The target is the nickel-type superoxide dismutase maturation protease from Streptomyces.

Target sequence: MRERRVRPVYAVEVTGPSMVPTLYEGDRLFVRNVNGPADVREGDVVVLRHPLQQDLLIVKRAVERREGGWWVLADNPFGPIADSSVFGTVPDELVLARALVRFRPPRELQRSVAGVLSWAASCVRPLSADRSFSRRLRAR

Starting nanobody, numbered sequentially along the chain: QLQLVESGGGLVQAGGSMRLSCAASGSIDGYLMGWHRQAPGKQRELVAAIKDGNIYYDDSVKGRFTISRDNTKNTVYLQMNSLKVEDTAVYYCARADLWVRGKVYWGQGTQVTVSS

Predicted starting complex, target first:
């Protein structure tokens, strides 16, 4: 008999520009730990250990399943960004969590009613898998 | 094909202000537009980006720089206030199409020099 437990959702803070415009530095990324390769689908945003600096956690998009792991890419098109185009396929054991939702805190300089309303409309965003976006990233 | 031309750079004293412009030869509406800078001996870094109503700023420039655009003129602006010597760099405008092959177009850059 196999029993699956509900894994907790927890928050991490986004640093750096590699996932612009999907994630901005300072965004709160709500994630759930992966319990195996079936928990990650093509197009998911994932938290992983950098393959060459495994004390470093990074956020990328899992764009293509490879043998034993994932090809991951930054959403930021402007390069140079370290992702699988630099360090290759990320083994499944280094993919730690799948991102579900981002929360974007209000900007400190927003002082207008329009700015507050714009923030409120967009401050929470689900991060659904996107196979179309993944294919376009791979074409780069 | 698409051309991006930056202007407005130059020499300015610390604490001063400067506005950069990036004129595109085609539409910018719906694209991710970015301002980047490359200081001597450093890698090019994203300073600010705008797509539709969503604006990104690097922490080093928040509160001092403002990105904006005018879709009718196909122009993106970077208003830089309270300039510091460490803001000295070549500033580049870029346009990315996130949905079509990931093409990125770059301008040739404009020098900004902040003197103490």
């Amino acid at each position: 008999m196999r029993e699956r437990r509900v894994r907790p959702v927890y928050a991490v803070e986004v640093t750096g520009p590699s996932m612009v415009p999907t994630l901005y530095e300072g965004d709160r990324l709500f994630v759930r730990n992966v319990n195996g390769p079936a928990d990650v689908r093509e197009g998911d945003v994932v938290v992983l250990r950098h393959p060459l600096q495994q004390d470093l956690l990074i956020v990328k998009r899992a764009v293509e399943r490879r043998e034993g792991g994932w090809w991951v890419l930054a959403d930021n098109p402007f390069g140079p960004i370290a992702d699988s185009s630099v360090f290759g396929t990320v083994p499944d054991e280094l993919v730690l969590a799948r991102a579900l939702v981002r929360f974007r805190p209000p900007r400190e300089l927003q002082r207008s009613v329009a700015g507050v309303l714009s923030w409120a409309a967009s401050c929470v965003r689900p991060l659904s898998a996107d196979r179309s976006f993944s294919r376009r990233l791979r074409a780069r | 094909q698409l051309q991006l031309v930056e202007s407005g750079g130059g020499l300015v004293q610390a604490g001063g202000s400067m506005r950069l412009s990036c004129a595109a030869s085609g539409s910018i509406d719906g694209y991710l537009m970015g301002w980047h800078r490359q200081a001597p001996g450093k890698q090019r870094e994203l300073v600010a980006a705008i797509k539709d109503g969503n604006i990104y700023y690097d922490d080093s420039v928040k509160g001092r720089f403002t990105i904006s655009r005018d879709n009718t003129k196909n122009t993106v602006y970077l208003q830089m206030n309270s300039l510091k010597v460490e803001d000295t760099a070549v500033y580049y405008c870029a346009r990315a199409d996130l949905w079509v092959r990931g093409k990125v177009y770059w301008g040739q850059g404009t020098q900004v020099t902040v003197s103490s």

All structures and binding outcomes here are computed predictions, with no affinity measurements behind them.

The first step is L32F in the binder's CDR1, where the leucine rests against target residues P21, P77 and F78. The variant ranks far lower than the starting design. It has no reliable bound model, so the reason is a guess: a rigid aromatic ring may not fit where leucine does.

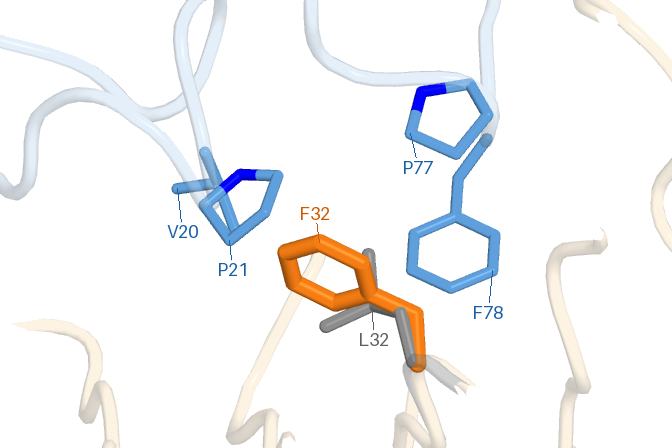
L32F laid onto the earlier pose near target V20, P21, P77 and F78, with the old side chain in gray, the new one in orange and target residues in blue. In every panel, a dashed line is a polar contact in that particular model; some don't hold up in repeat predictions, and the text doesn't count them.

L32K swaps the same leucine, with its proline and phenylalanine neighbors, for lysine. The calculation strongly disfavors it. No convincing complex emerges, and burying a charge among those nonpolar target residues would plausibly be costly.

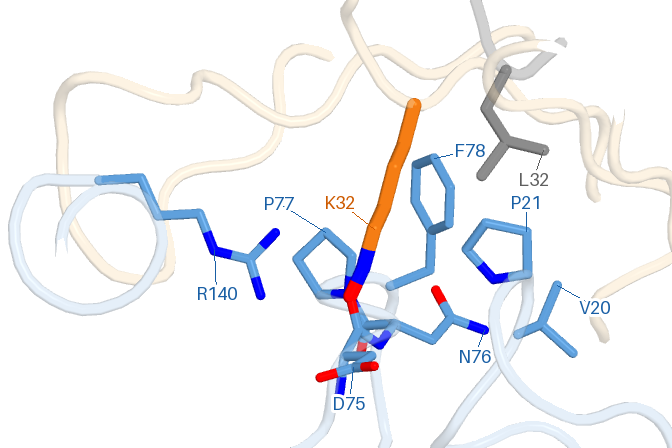
L32K among target residues including V20, P21, P77 and F78.

Next come Y56V and A94K. The CDR2 tyrosine lies against target P17, V20 and Y24, while the CDR3 alanine touches target F78. Together the mutations are predicted to be very damaging. The binding geometry is uncertain; either losing a broad aromatic surface or pushing a lysine toward F78 could be responsible.

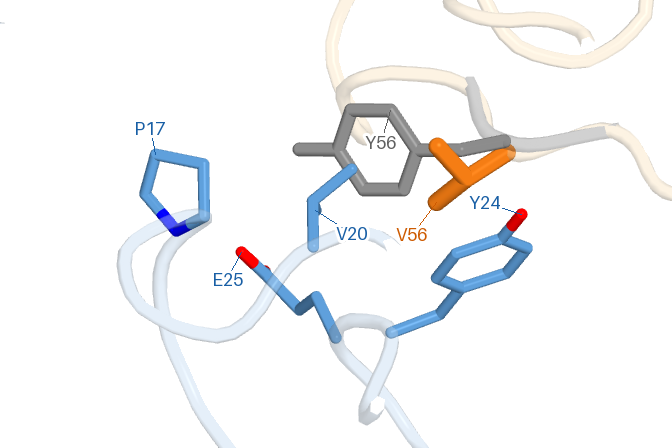
Y56V overlaid on the earlier pose, with target P17, V20, Y24 and E25.

L98I and V104L change two CDR3 residues: L98 contacts target P21 and P77, and V104 contacts target P77 and F78. This pair ranks far below the starting design. The variant cannot be placed reliably, but since both mutations stay hydrophobic, side-chain shape may matter at one or both sites.

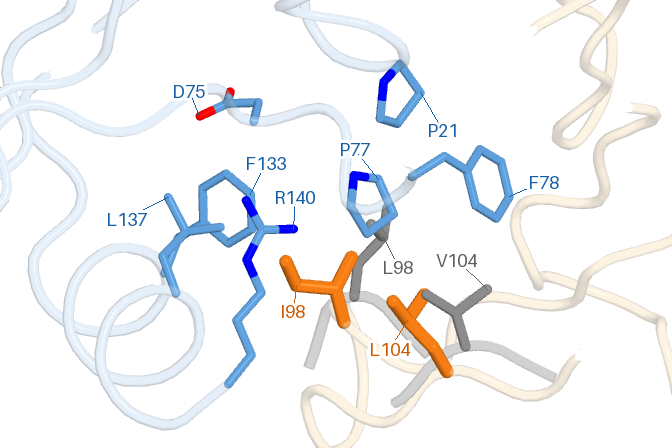
L98I and V104L near target residues including P21, P77 and F78.

The following step combines G102L, at a CDR3 glycine that grazes target R140, with V104W, at the valine beside target P77 and F78. It is expected to reduce affinity sharply. Added bulk could crowd the interface or reshape the loop, though there is no dependable pose to check.

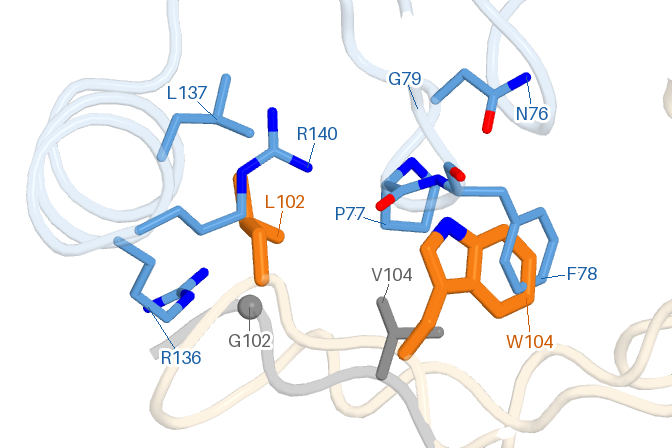
V104W and G102L laid onto the earlier pose, near target P77, F78, R136 and R140.

G34R and W99R introduce arginines. G34 in CDR1 only brushes target F78, whereas W99 in CDR3 leans on target R136 and forms a backbone hydrogen bond with it. The result is computed to be highly unfavorable. With the complex unresolved, crowding near F78 and charge repulsion near R136 are both possible causes.

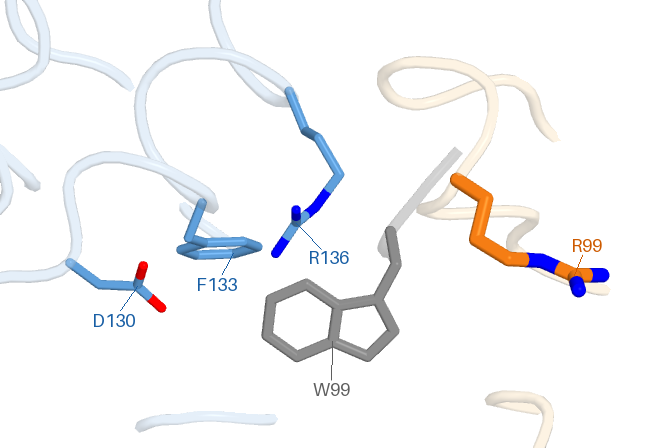
W99R overlaid on the earlier pose, with target D130, F133 and R136.

G34I and L98V alter that same glycine near target F78 and the leucine touching target P21 and P77. The variant ranks much lower and yields no trustworthy pose. Position 34 may lack room for a side chain, but its effect cannot be separated from that of shortening L98.

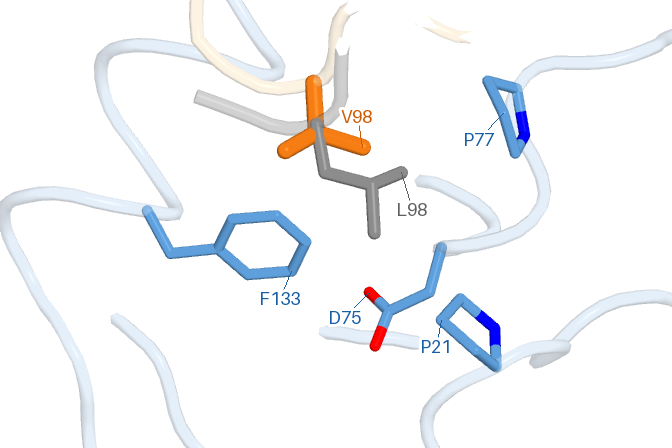
L98V placed on the earlier pose beside target P21, D75, P77 and F133.

Another step pairs A96Q with G102Y. The CDR3 alanine sits against target P77 and F78, and the glycine lies at the edge of target R140. The pair is heavily disfavored by the calculation. No clear binding mode appears; perhaps glutamine is too long and polar for the alanine's niche, or tyrosine distorts the loop.

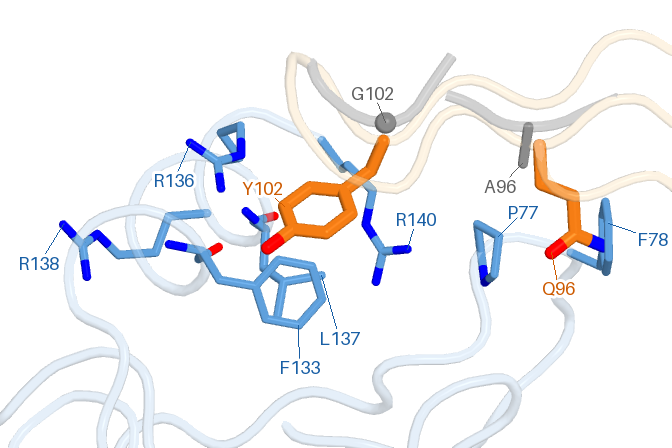
G102Y and A96Q laid onto the earlier pose, near target P77, F78, R136 and R140.

L32N and G34R both fall in CDR1, replacing the leucine against target P21, P77 and F78 and the glycine just within reach of F78. They are predicted to be severely damaging, so the starting design remains the current lead. The pose is again uncertain, but polar side chains seem a poor match for this nonpolar patch.

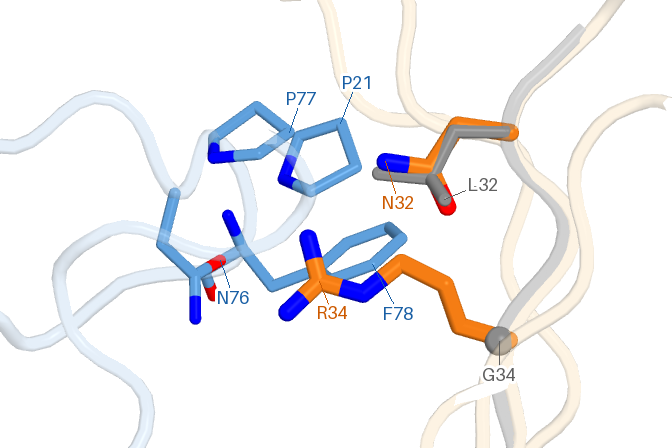
L32N and G34R overlaid on the earlier pose, with target P21, N76, P77 and F78.

I55T changes a CDR2 isoleucine that makes only glancing contact with target Y24 and R107. It ranks far higher and becomes the current lead. The threonine still just skims Y24. Elsewhere, binder K62 gains a salt bridge to target E25, and binder W106 loses its contact with target F78. A small adjustment in how the nanobody sits may be the benefit, since the threonine's own contacts do not explain it.

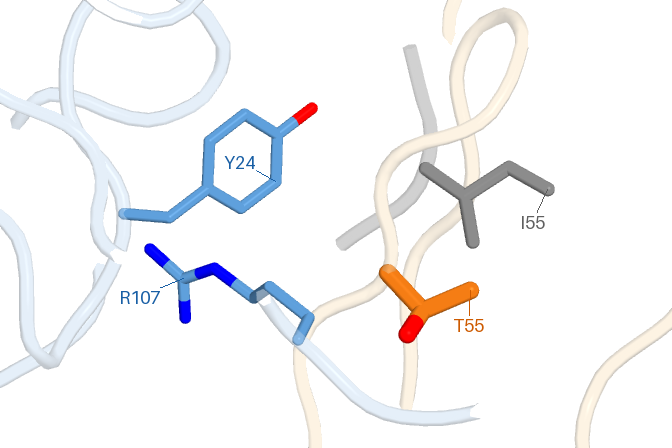
I55T beside target Y24 and R107.

With T55 carried forward, L98P replaces a leucine that now rests on target P77. The mutation is predicted to be tolerated, with essentially no change in rank, and is not kept. The proline makes no consistent target contact, while binder R101 picks up target L73. The leucine's contact appears dispensable in this setting.

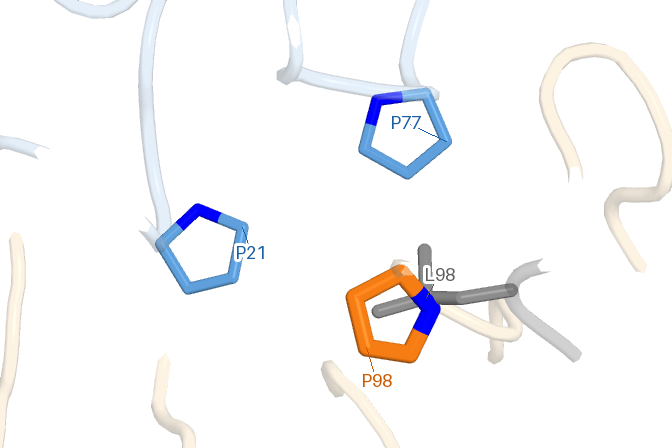
L98P with target P21 and P77.

The next step tries L98P together with V100G, changing both the leucine on target P77 and a CDR3 valine with no stable target contact. The calculation favors the pair, which joins the current lead. P98 now lies against target P21, and G100 lightly touches target F133 and R136. Binder W99 trades its packing against R136 for a backbone hydrogen bond, and binder R101 settles against that arginine. Since proline alone was neutral, glycine's flexibility may let the loop reseat, with or without help from the proline.

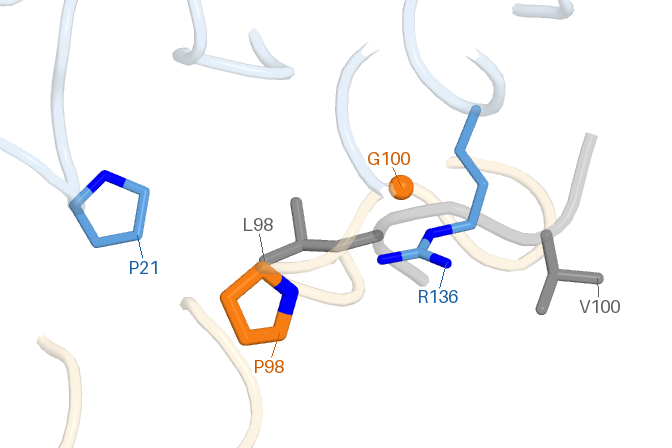
L98P and V100G near target P21 and R136, with the old binder laid onto the new pose.

R95W replaces a CDR3 arginine that scarcely reaches target F78. The variant ranks about level with the current lead, which stays in place. Tryptophan makes the same marginal contact, suggesting that this side chain contributes little to the interface.

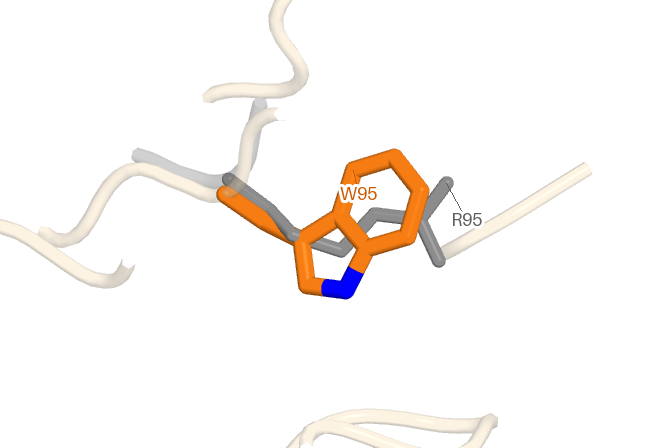
R95W, with no target residue close enough to be drawn.

W99I changes the tryptophan that has a backbone hydrogen bond to target R136. It is expected to reduce affinity. Isoleucine only grazes target F133 and R136, and the hydrogen bond is gone, so the large ring may help hold the loop in position.

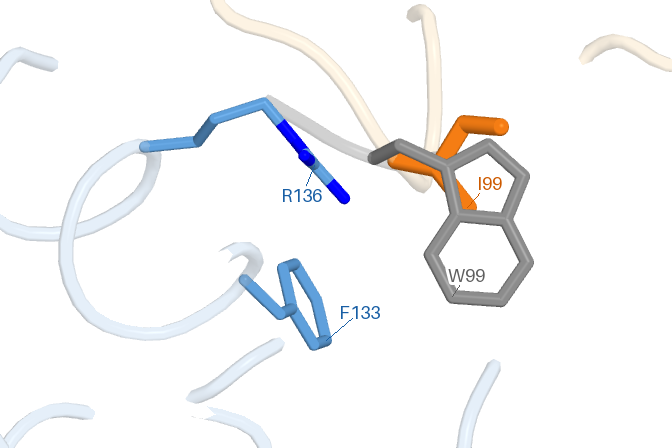
W99I beside target F133 and R136.

W99D and G102A alter that same tryptophan at target R136 and a glycine that now has no lasting target contact. The combination is computed to be unfavorable. D99 keeps the backbone hydrogen bond, A102 brushes R136, and the binder shifts on the target. That bond alone is apparently not enough, although either mutation could cause the drop.

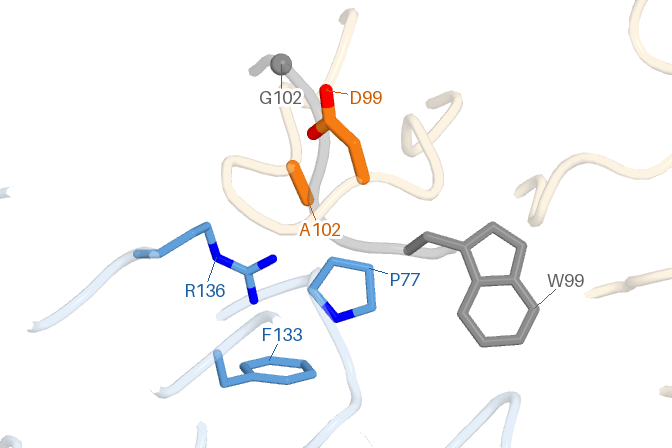
W99D and G102A with target P77, F133 and R136.

In CDR2, K51F and T55Q replace a lysine lying against target P21 and the threonine skimming target Y24. The pair is predicted to be advantageous and is carried into the current lead. F51 retains the P21 contact and adds a backbone hydrogen bond to Y24, while Q55 only lightly meets target Y24 and R107. Binder W99 gains contact with P21 as binder L32 loses it. An aromatic ring against proline is a plausible source of the gain, though the two mutations are not tested separately.

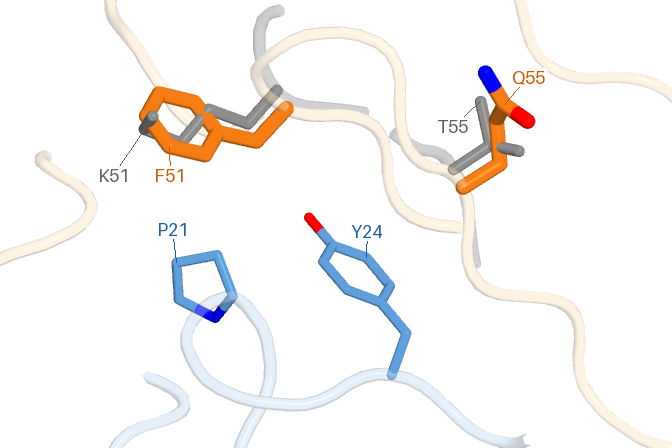
K51F and T55Q beside target P21 and Y24.

F51R then substitutes arginine for the phenylalanine that contacts target P21 and hydrogen-bonds to target Y24. It ranks far lower than the current lead. Arginine hardly reaches P21, and the hydrogen bond disappears. Binder L32 returns to P21 as W99 leaves it, and binder L46 meets target F78. This suggests that a nonpolar ring suits the site better than a long, charged side chain.

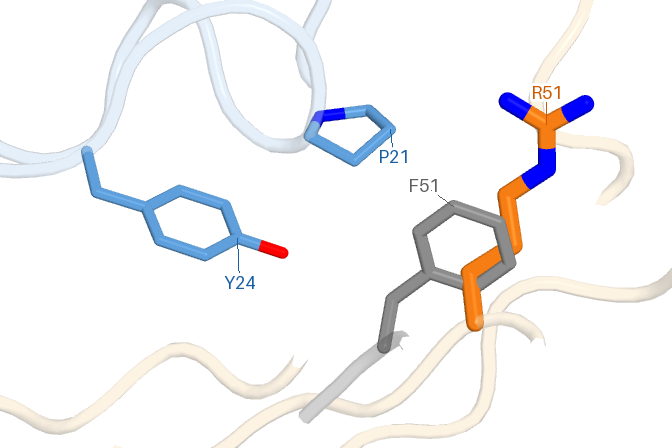
F51R beside target P21 and Y24.

The best design overall carries K51F, I55Q, L98P and V100G relative to the start. It ranks far higher than the starting nanobody, and its interface is predicted with confidence.

Final sequence: QLQLVESGGGLVQAGGSMRLSCAASGSIDGYLMGWHRQAPGKQRELVAAIFDGNQYYDDSVKGRFTISRDNTKNTVYLQMNSLKVEDTAVYYCARADPWGRGKVYWGQGTQVTVSS

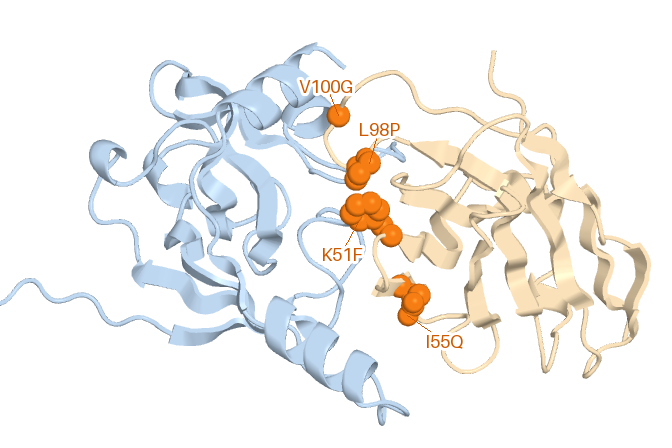
The whole final complex, with the target in pale blue, the binder in pale orange and side chains that differ from the start as orange spheres.

The predictions favor a binder that fits closely around the target's nonpolar loop residues. Target F78 is met by binder L32, H36, A94, A96 and V104, with L32, A96 and V104 also covering target P77. The preferred set is leucine at 32, alanines at 94 and 96, valine at 104 and glycine nearby at 34. Every variant adding bulk or polarity at those positions ranks far lower, though only position 32 is tested alone.

Along the target's G16 to E25 stretch, the favored design uses aromatic residues: F51 on target P21, and Y56 across target G16, P17, V20 and Y24. Arginine at 51 is best avoided. Binder N54 touches target Y24 and R104, and the positive K62 pairs with target E25. Position 55 appears to prefer a polar residue to isoleucine, despite making little contact.

Toward the target's helical F133 and R136, the calculations favor tryptophan at 99, flanked by the combination of proline at 98 and glycine at 100. Every variant that replaces W99 or enlarges binder G102 ranks lower, although the G102 mutations always come with a second change.